# Substitutions in an antibody Fv against a HicB family antitoxin

The target is a type II toxin-antitoxin system HicB family antitoxin from unclassified Syntrophobacterales.

Target sequence: MGQIYTALIRKSKLEYVAVCLELNITARGTDIADIETNLKNAIEVYLEDVKEHPETIVSPISTEELIEFLV

Starting Fv, with VH and VL each numbered sequentially: VH: EVQLVESGGGLVQPGGSLRLSCAASGYTFSTNVLNWVRQAPGKGLEWMGWIEAYNGKTIYADSVKGRFTFSLDTSKSTAYLQMNSLRAEDTAVYYCAREVIVYRYLYWGQGTLVTVSS VL: DIQMTQSPSSLSASVGDRVTITCKASQNIDSYVAWYQQKPGKAPKALIYSADRRVSGVPYRFSGSGSGTDFTLTISSLQPEDFATYYCQQQGSYPFTFGQGTKVEIK

The two are predicted to dock like this:
């Protein structure tokens, strides 16, 4: 898949958190490098699941969910 | 539509074991975090911990650490709560709850009752 | 562990009343507070997150405020469906503790 994915990263009190906008996949990490690795791994797990179960529903993050993530 | 359905509750004797299930649908289970929360009859809510689906990472509250284990089967979109060495004070409704945006708020199942009594 | 102390433990109110519930954290938790409504026999439902943000679909009469250690949930004009128990929860430090609850009853 030659698709580019977009991530938003914010810091919470405990650690960094991220969301992949196109897949609505979240991850957490201790620093920027860690969270980038973790989000990539989470995306890979999802994409492997879709290969085995192509009926899996995929929805991008909604505007409503995006607002909830950012605030 | 997001649905979380807990099952496996019932009556169990002190010292016994029980496994609860949480069947999830309507969201990407394999990349999300599931919390367990319990509520003793007539009492408040007690956070028990969570499990992150894609990597199996867990955090446990001290009250259940060592006796309770979270696990999952991502192929079935199902989480499990294994409870061992049960005590009367473990009597509660057990909820699974999806983290809706990391560290923001929870979306809850309807719960399953566990009663620990002779 | 961070203790979340709610006040009052219970209150009686009439439809149309303004209701204020407070939650005090034993340590600074910035704005990492959520509020939940639980009706008898039902699961909790989220109302407020990040101290003052309303969950989508929650009526405007529910509002939250505060930061640091002192947090407030306000119901500006109580409706019949608002008689329930309300819980705050902090997410600033593990374990993610709840307040003991505030029961809002019909006067």
């Amino acid at each position: 898949m030659g698709q580019i994915y977009t991530a938003l990263i914010r810091k919470s009190k405990l650690e960094y958190v991220a969301v992949c906008l196109e897949l609505n996949i979240t991850a957490r990490g201790t620093d920027i490098a860690d969270i980038e690795t973790n989000l990539k791994n989470a995306i890979e797990v999802y994409l492997e699941d879709v290969k085995e179960h192509p009926e899996t529903i995929v929805s991008p993050i909604s505007t409503e969910e995006l607002i909830e993530f950012l605030v | 539509e997001v649905q979380l359905v807990e099952s496996g509750g019932g009556l169990v004797q002190p010292g016994g074991s029980l496994r609860l299930s949480c069947a999830a649908s309507g969201y990407t289970f394999s990349t999300n975090v599931l919390n367990w929360v319990r509520q003793a009859p007539g009492k408040g809510l007690e956070w028990m911990g969570w499990i992150e689906a894609y990597n199996g990472k867990t955090i446990y509250a001290d009250s259940v650490k060592g006796r309770f284990t979270f696990s999952l089967d991502t192929s079935k979109s199902t989480a499990y709560l294994q409870m061992n060495s049960l005590r009367a004070e473990d009597t509660a409704v057990y909820y699974c709850a999806r983290e809706v945006i990391v560290y923001r708020y929870l979306y809850w199942g309807q719960g399953t009752l566990v009663t620990v009594s002779s | 562990d961070i203790q979340m102390t709610q006040s009052p433990s219970s209150l009686s109110a009439s439809v149309g009343d303004r209701v204020t519930i407070t939650c005090k954290a034993s340590q600074n938790i910035d704005s990492y507070v959520a509020w939940y409504q639980q009706k008898p026999g039902k699961a909790p439902k989220a109302l407020i997150y990040s101290a003052d943000r309303r969950v989508s679909g929650v009526p405007y009469r529910f509002s939250g405020s505060g930061s640091g250690t002192d947090f407030t949930l306000t119901i500006s004009s109580l409706q019949p469906e608002d008689f329930a128990t309300y819980y705050c929860q902090q997410q600033g430090s593990y374990p993610f503790t709840f307040g003991q609850g505030t029961k809002v009853e019909i006067k």

All structures and binding outcomes here are predicted by computation, and none has been measured.

## The VH surface around target Arg28

The first trial, VH T31V+V33T, strengthens the modelled interaction and becomes the current lead. VH Val31 keeps threonine's contacts with target Ile25 and Ala42 and adds Tyr46, as suits a nonpolar side chain on a hydrophobic patch. VH Thr33 hydrogen-bonds to target Arg28, which valine only grazed. Either substitution could account for the gain.

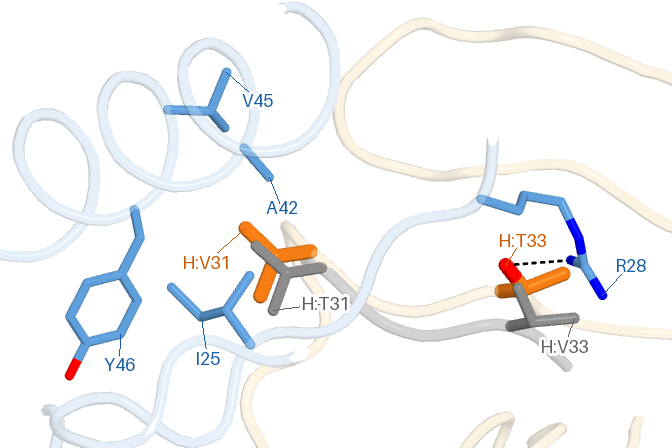
VH T31V+V33T near target Ile25, Arg28, Ala42 and Tyr46, with old side chains gray, new ones orange and target residues blue. Here and below, any dashes link polar atoms that lie close in one sampled model; the text follows the consensus of the predictions, so the two can differ.

With VH W50D+E99Y, the modelled interaction gets much weaker, and the current lead stays. Target Arg28 loses its packing against VH Trp50 and its salt bridge to VH Glu99, pairing instead with VH Asp50 and Glu52. Nearby negative charge apparently cannot replace the original arrangement.

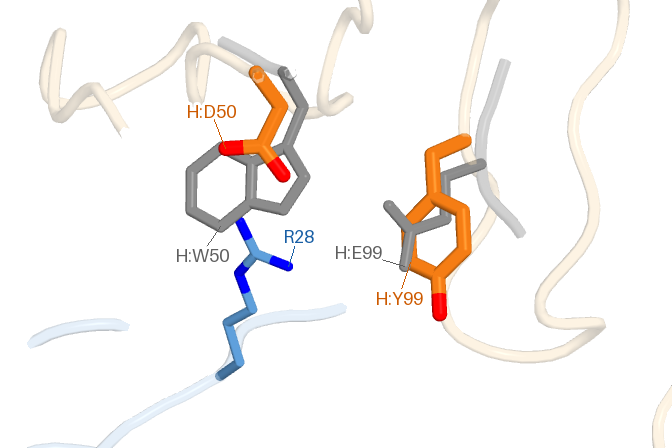
VH W50D+E99Y beside target Arg28.

VH W50D+R104H also weakens the modelled interaction greatly and is dropped. VH Asp50 again trades packing on target Arg28 for a salt bridge. VH His104 removes a positive charge near target Arg10 and hydrogen-bonds to target Glu68, while VL Tyr49 loses its bond to that glutamate. The missing tryptophan, shared with the previous trial, is a plausible cause.

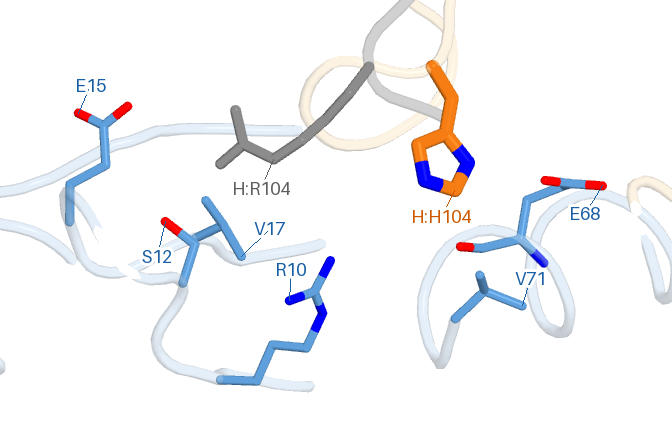
VH R104H among target Arg10, Glu68, Val71 and neighbouring residues.

## The target's acidic helix and the Tyr46 patch

VH V100R + VL R53Y gives a stronger modelled interaction, and both substitutions are kept. VH Val100 had no lasting contact, whereas the long, positive arginine forms salt bridges with target Glu65 and Glu68. VL Tyr53 gives up a bridge to target Glu68 but still rests against Val71. Better charge pairing with this helix may explain the gain, although a bridge also appears between VH Glu52 and target Arg28.

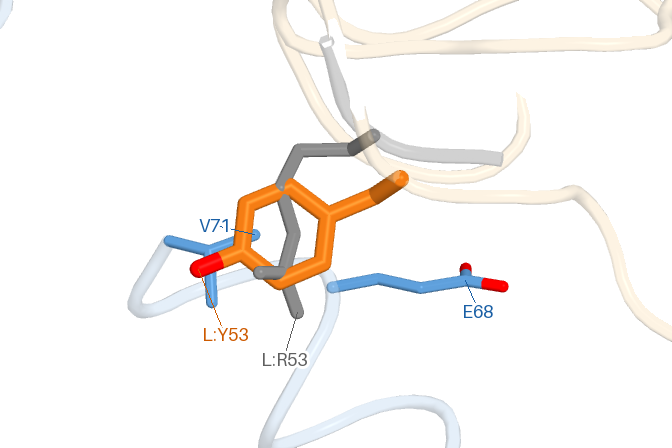
VL R53Y beside target Glu68 and Val71.

After VH E52D + VL S56L, the modelled interaction is far weaker, so neither is retained. The shorter VH Asp52 loses the salt bridge to target Arg28. VL Leu56 still touches target Glu64 but cannot make serine's hydrogen bond, leaving a nonpolar group beside a charged residue. Both polar losses may contribute.

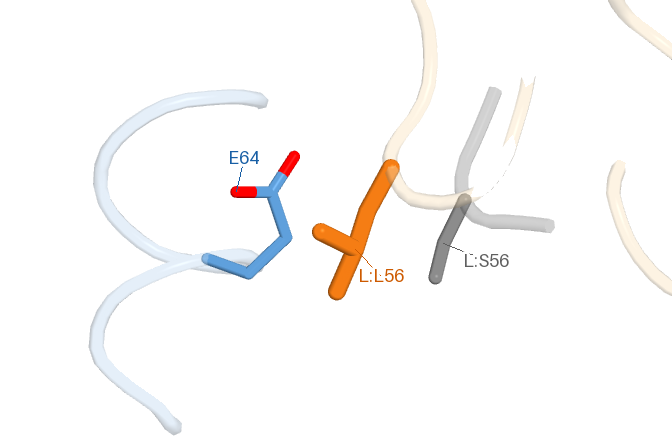
VL S56L beside target Glu64.

VH T28P+I101L makes the modelled interaction stronger and joins the current lead. VH Pro28 keeps the contact with target Tyr46 and also reaches Val58, extending the nonpolar packing. VH Leu101 lies against target Glu65 and Glu68, where isoleucine met Glu68 and Phe69. A closer fit at either site may help, as may a salt bridge gained between VL Asp30 and target Lys13.

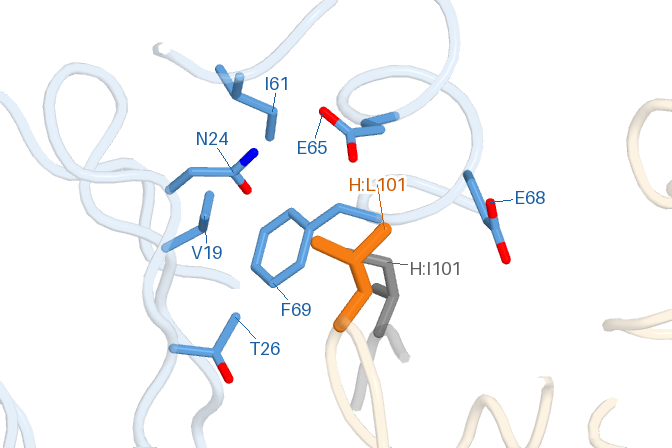
VH I101L among target Glu65, Glu68, Phe69 and neighbouring residues.

## The target's strands and the Leu14 loop

VH Y27H+E99D weakens the modelled interaction and is set aside. VH Tyr27 only brushed target Thr56, and histidine makes no stable contact. The likelier cause is VH Asp99, which keeps the charge but, being one methylene shorter, loses the salt bridge to target Arg28.

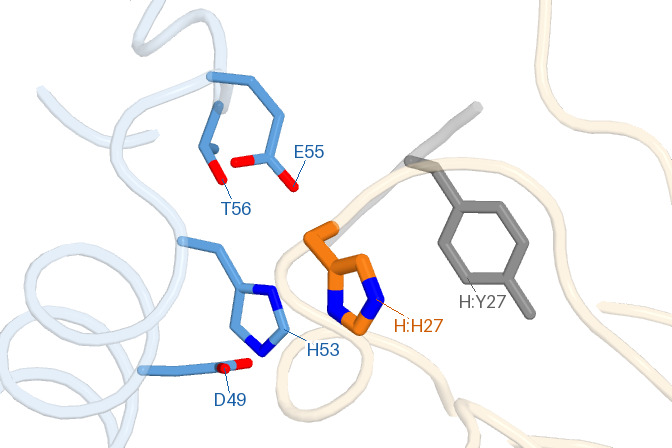
VH Y27H near target Asp49, His53, Glu55 and Thr56, with the old binder laid onto the new pose.

The next trial, VH W50Q+E52D, yields a weaker modelled interaction than the current lead. This time VH Asp52 preserves the salt bridge to target Arg28, but VH Gln50 scarcely reaches the arginine that tryptophan lay against. As with aspartate at VH position 50, losing the broad aromatic face seems costly.

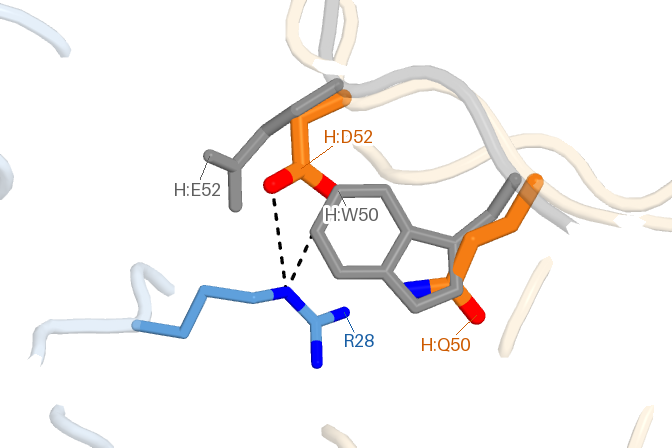
VH W50Q+E52D beside target Arg28.

With VH Y105L + VL F96W, the modelled interaction gets stronger, and the pair is carried forward. Neither tyrosine nor leucine at VH position 105 holds a steady target contact here. VL Trp96 meets target Leu14 as phenylalanine did, and VH Tyr103 now joins it. The larger ring may enclose that leucine better, but the contacts do not settle the cause. VH Glu52 loses its bridge to target Arg28, suggesting that this bridge is dispensable.

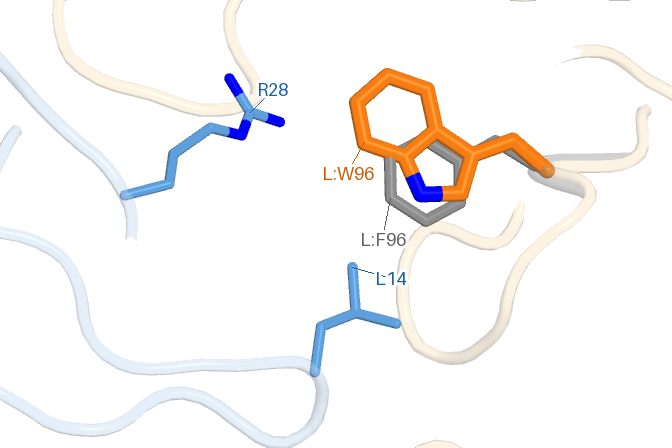
VL F96W near target Leu14 and Arg28.

## The CDR-H3 loop and its neighbours

VH V102I + VL Q91S leaves the modelled interaction about the same, so the current lead stands. VH Ile102 keeps valine's contact with target Val17 and adds Arg28. VL Ser91, like glutamine, only skims target Leu14. The extra packing brings no evident net benefit.

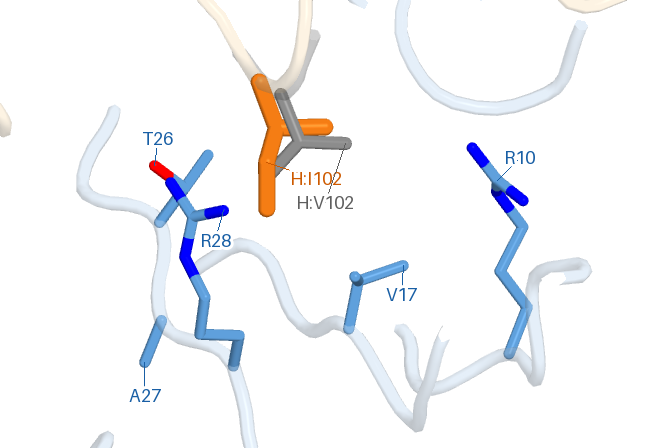
VH V102I near target Arg10, Val17, Thr26 and Arg28.

VH L101I+Y103E produces a weaker modelled interaction and is discarded. VH Ile101 shifts from target Glu65 and Glu68 to Phe69. VH Tyr103 hydrogen-bonded to target Ser12 and Glu15 and lay against Ser12, Leu14 and Arg28. Glutamate keeps only the bond to target Ser12 and puts a negative charge near Glu15. Lost packing and repulsion probably both matter, though the return to isoleucine may also contribute.

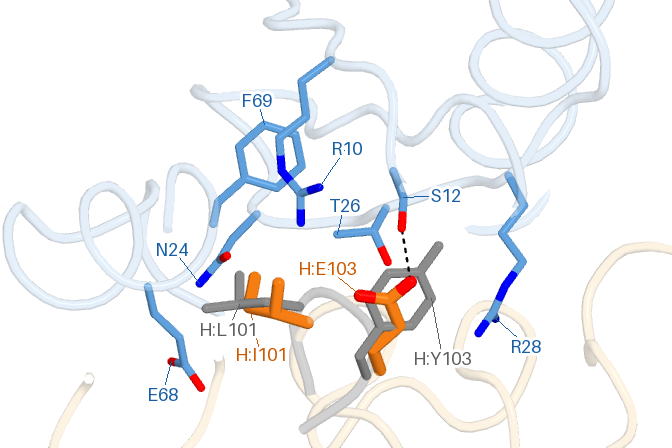
VH L101I+Y103E near target Ser12, Arg28, Glu68 and Phe69.

For VH R104K + VL S93M, the modelled interaction is essentially unchanged, and the pair is not adopted. Lysine preserves arginine's hydrogen bond to the backbone of target Glu68 and adds one to that of Val71, perhaps offset by its closeness to the positive target Arg10. VL Met93, like serine, has only marginal contact with target Leu14.

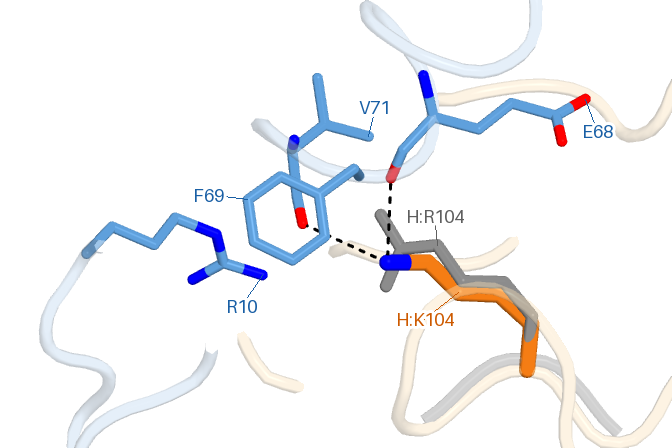
VH R104K near target Arg10, Glu68, Phe69 and Val71.

VH T33E+E99D weakens the modelled interaction sharply, leaving the current lead in place. VH Glu33 hardly engages target Arg28, as is by now also true of threonine, and VH Asp99 again loses its salt bridge. VH Glu52 regains a bridge to that arginine, which apparently does not compensate.

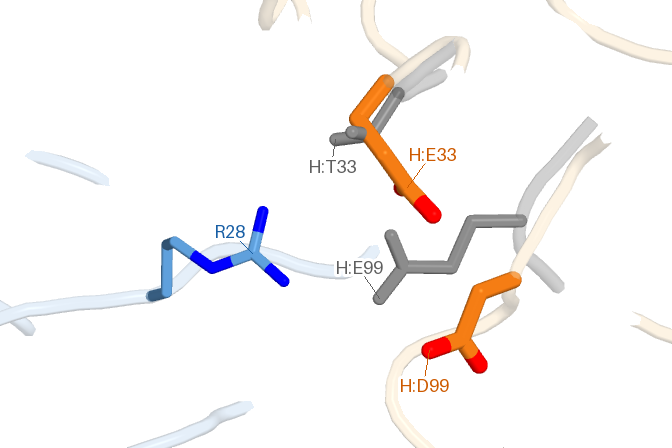
VH T33E+E99D beside target Arg28.

Under VH Y103N+R104H, the modelled interaction gets weaker, and neither substitution is kept. The small VH Asn103 exchanges tyrosine's contacts with target Ser12, Leu14, Glu15 and Arg28 for a bond to the backbone of Glu68. VH His104 touches and hydrogen-bonds to that glutamate in place of arginine's backbone bond. VL Trp96 loses target Leu14, as in the other trial replacing VH Tyr103, so the two rings may support each other.

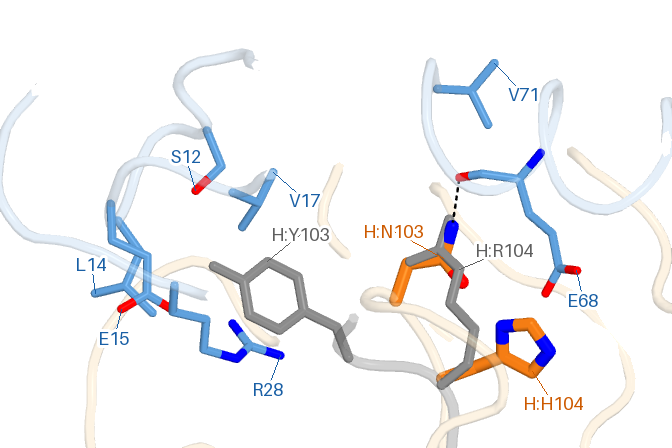
VH Y103N+R104H near target Ser12, Leu14, Glu15, Arg28 and Glu68.

VH S30G+E99N makes the modelled interaction much weaker and is rejected. Glycine lacks the hydroxyl of VH Ser30, and the hydrogen bond to target Asp49 disappears, leaving a faint contact with Val45. Neutral VH Asn99 cannot form a salt bridge and only grazes target Arg28. That loss fits the other replacements of VH Glu99, though glycine may add to the cost.

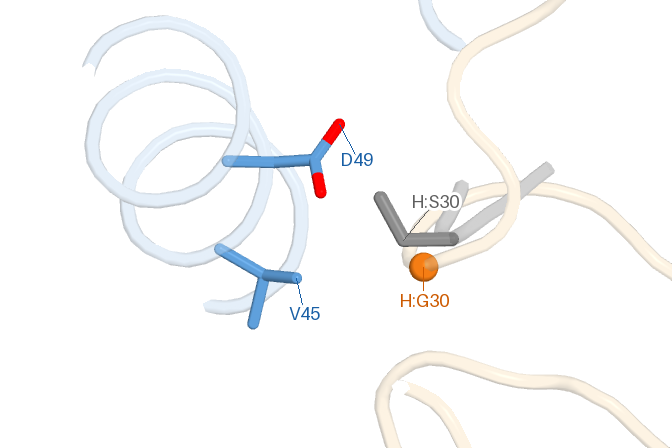
VH S30G near target Val45 and Asp49.

## The whole interface

The best design overall carries VH T28P+T31V+V33T+V100R+I101L+Y105L and VL R53Y+F96W. Its modelled interaction is far stronger than that of the starting Fv, and its interface is predicted with confidence.

Final sequence: VH: EVQLVESGGGLVQPGGSLRLSCAASGYPFSVNTLNWVRQAPGKGLEWMGWIEAYNGKTIYADSVKGRFTFSLDTSKSTAYLQMNSLRAEDTAVYYCARERLVYRLLYWGQGTLVTVSS VL: DIQMTQSPSSLSASVGDRVTITCKASQNIDSYVAWYQQKPGKAPKALIYSADYRVSGVPYRFSGSGSGTDFTLTISSLQPEDFATYYCQQQGSYPWTFGQGTKVEIK

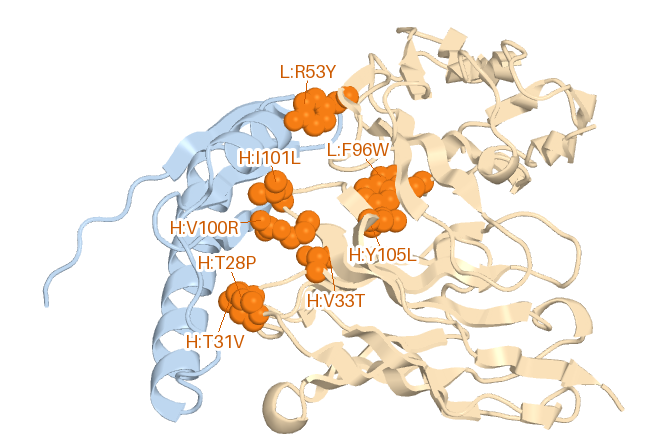
The final complex, with the target pale blue, the binder pale orange and side chains that differ from the start as orange spheres.

Because substitutions come in pairs, preferences at single positions are inferences. The predictions most consistently favor holding target Arg28 with a glutamate at VH 99 and a broad aromatic ring, tryptophan, at VH 50. Around target Ser12, Leu14 and Glu15, they favor aromatic side chains: VH Tyr103 and VL Tyr94 both pack and hydrogen-bond, alongside VL Tyr32 and Trp96.

On the target patch around Val45 and Tyr46, the predictions favor nonpolar packing from VH Pro28, Val31 and Tyr54, with VH Ser30 bonding to target Asp49. Along the acidic helix, they favor a long positive side chain at VH 100, packing from VH Leu101 and VL Tyr53, a small polar residue at VL 56, and arginine or lysine at VH 104.

The changes they disfavor are shortening or neutralizing VH Glu99, putting smaller polar residues in place of VH Trp50 or Tyr103, and, less certainly, removing the hydroxyls of VH Ser30 and VL Ser56.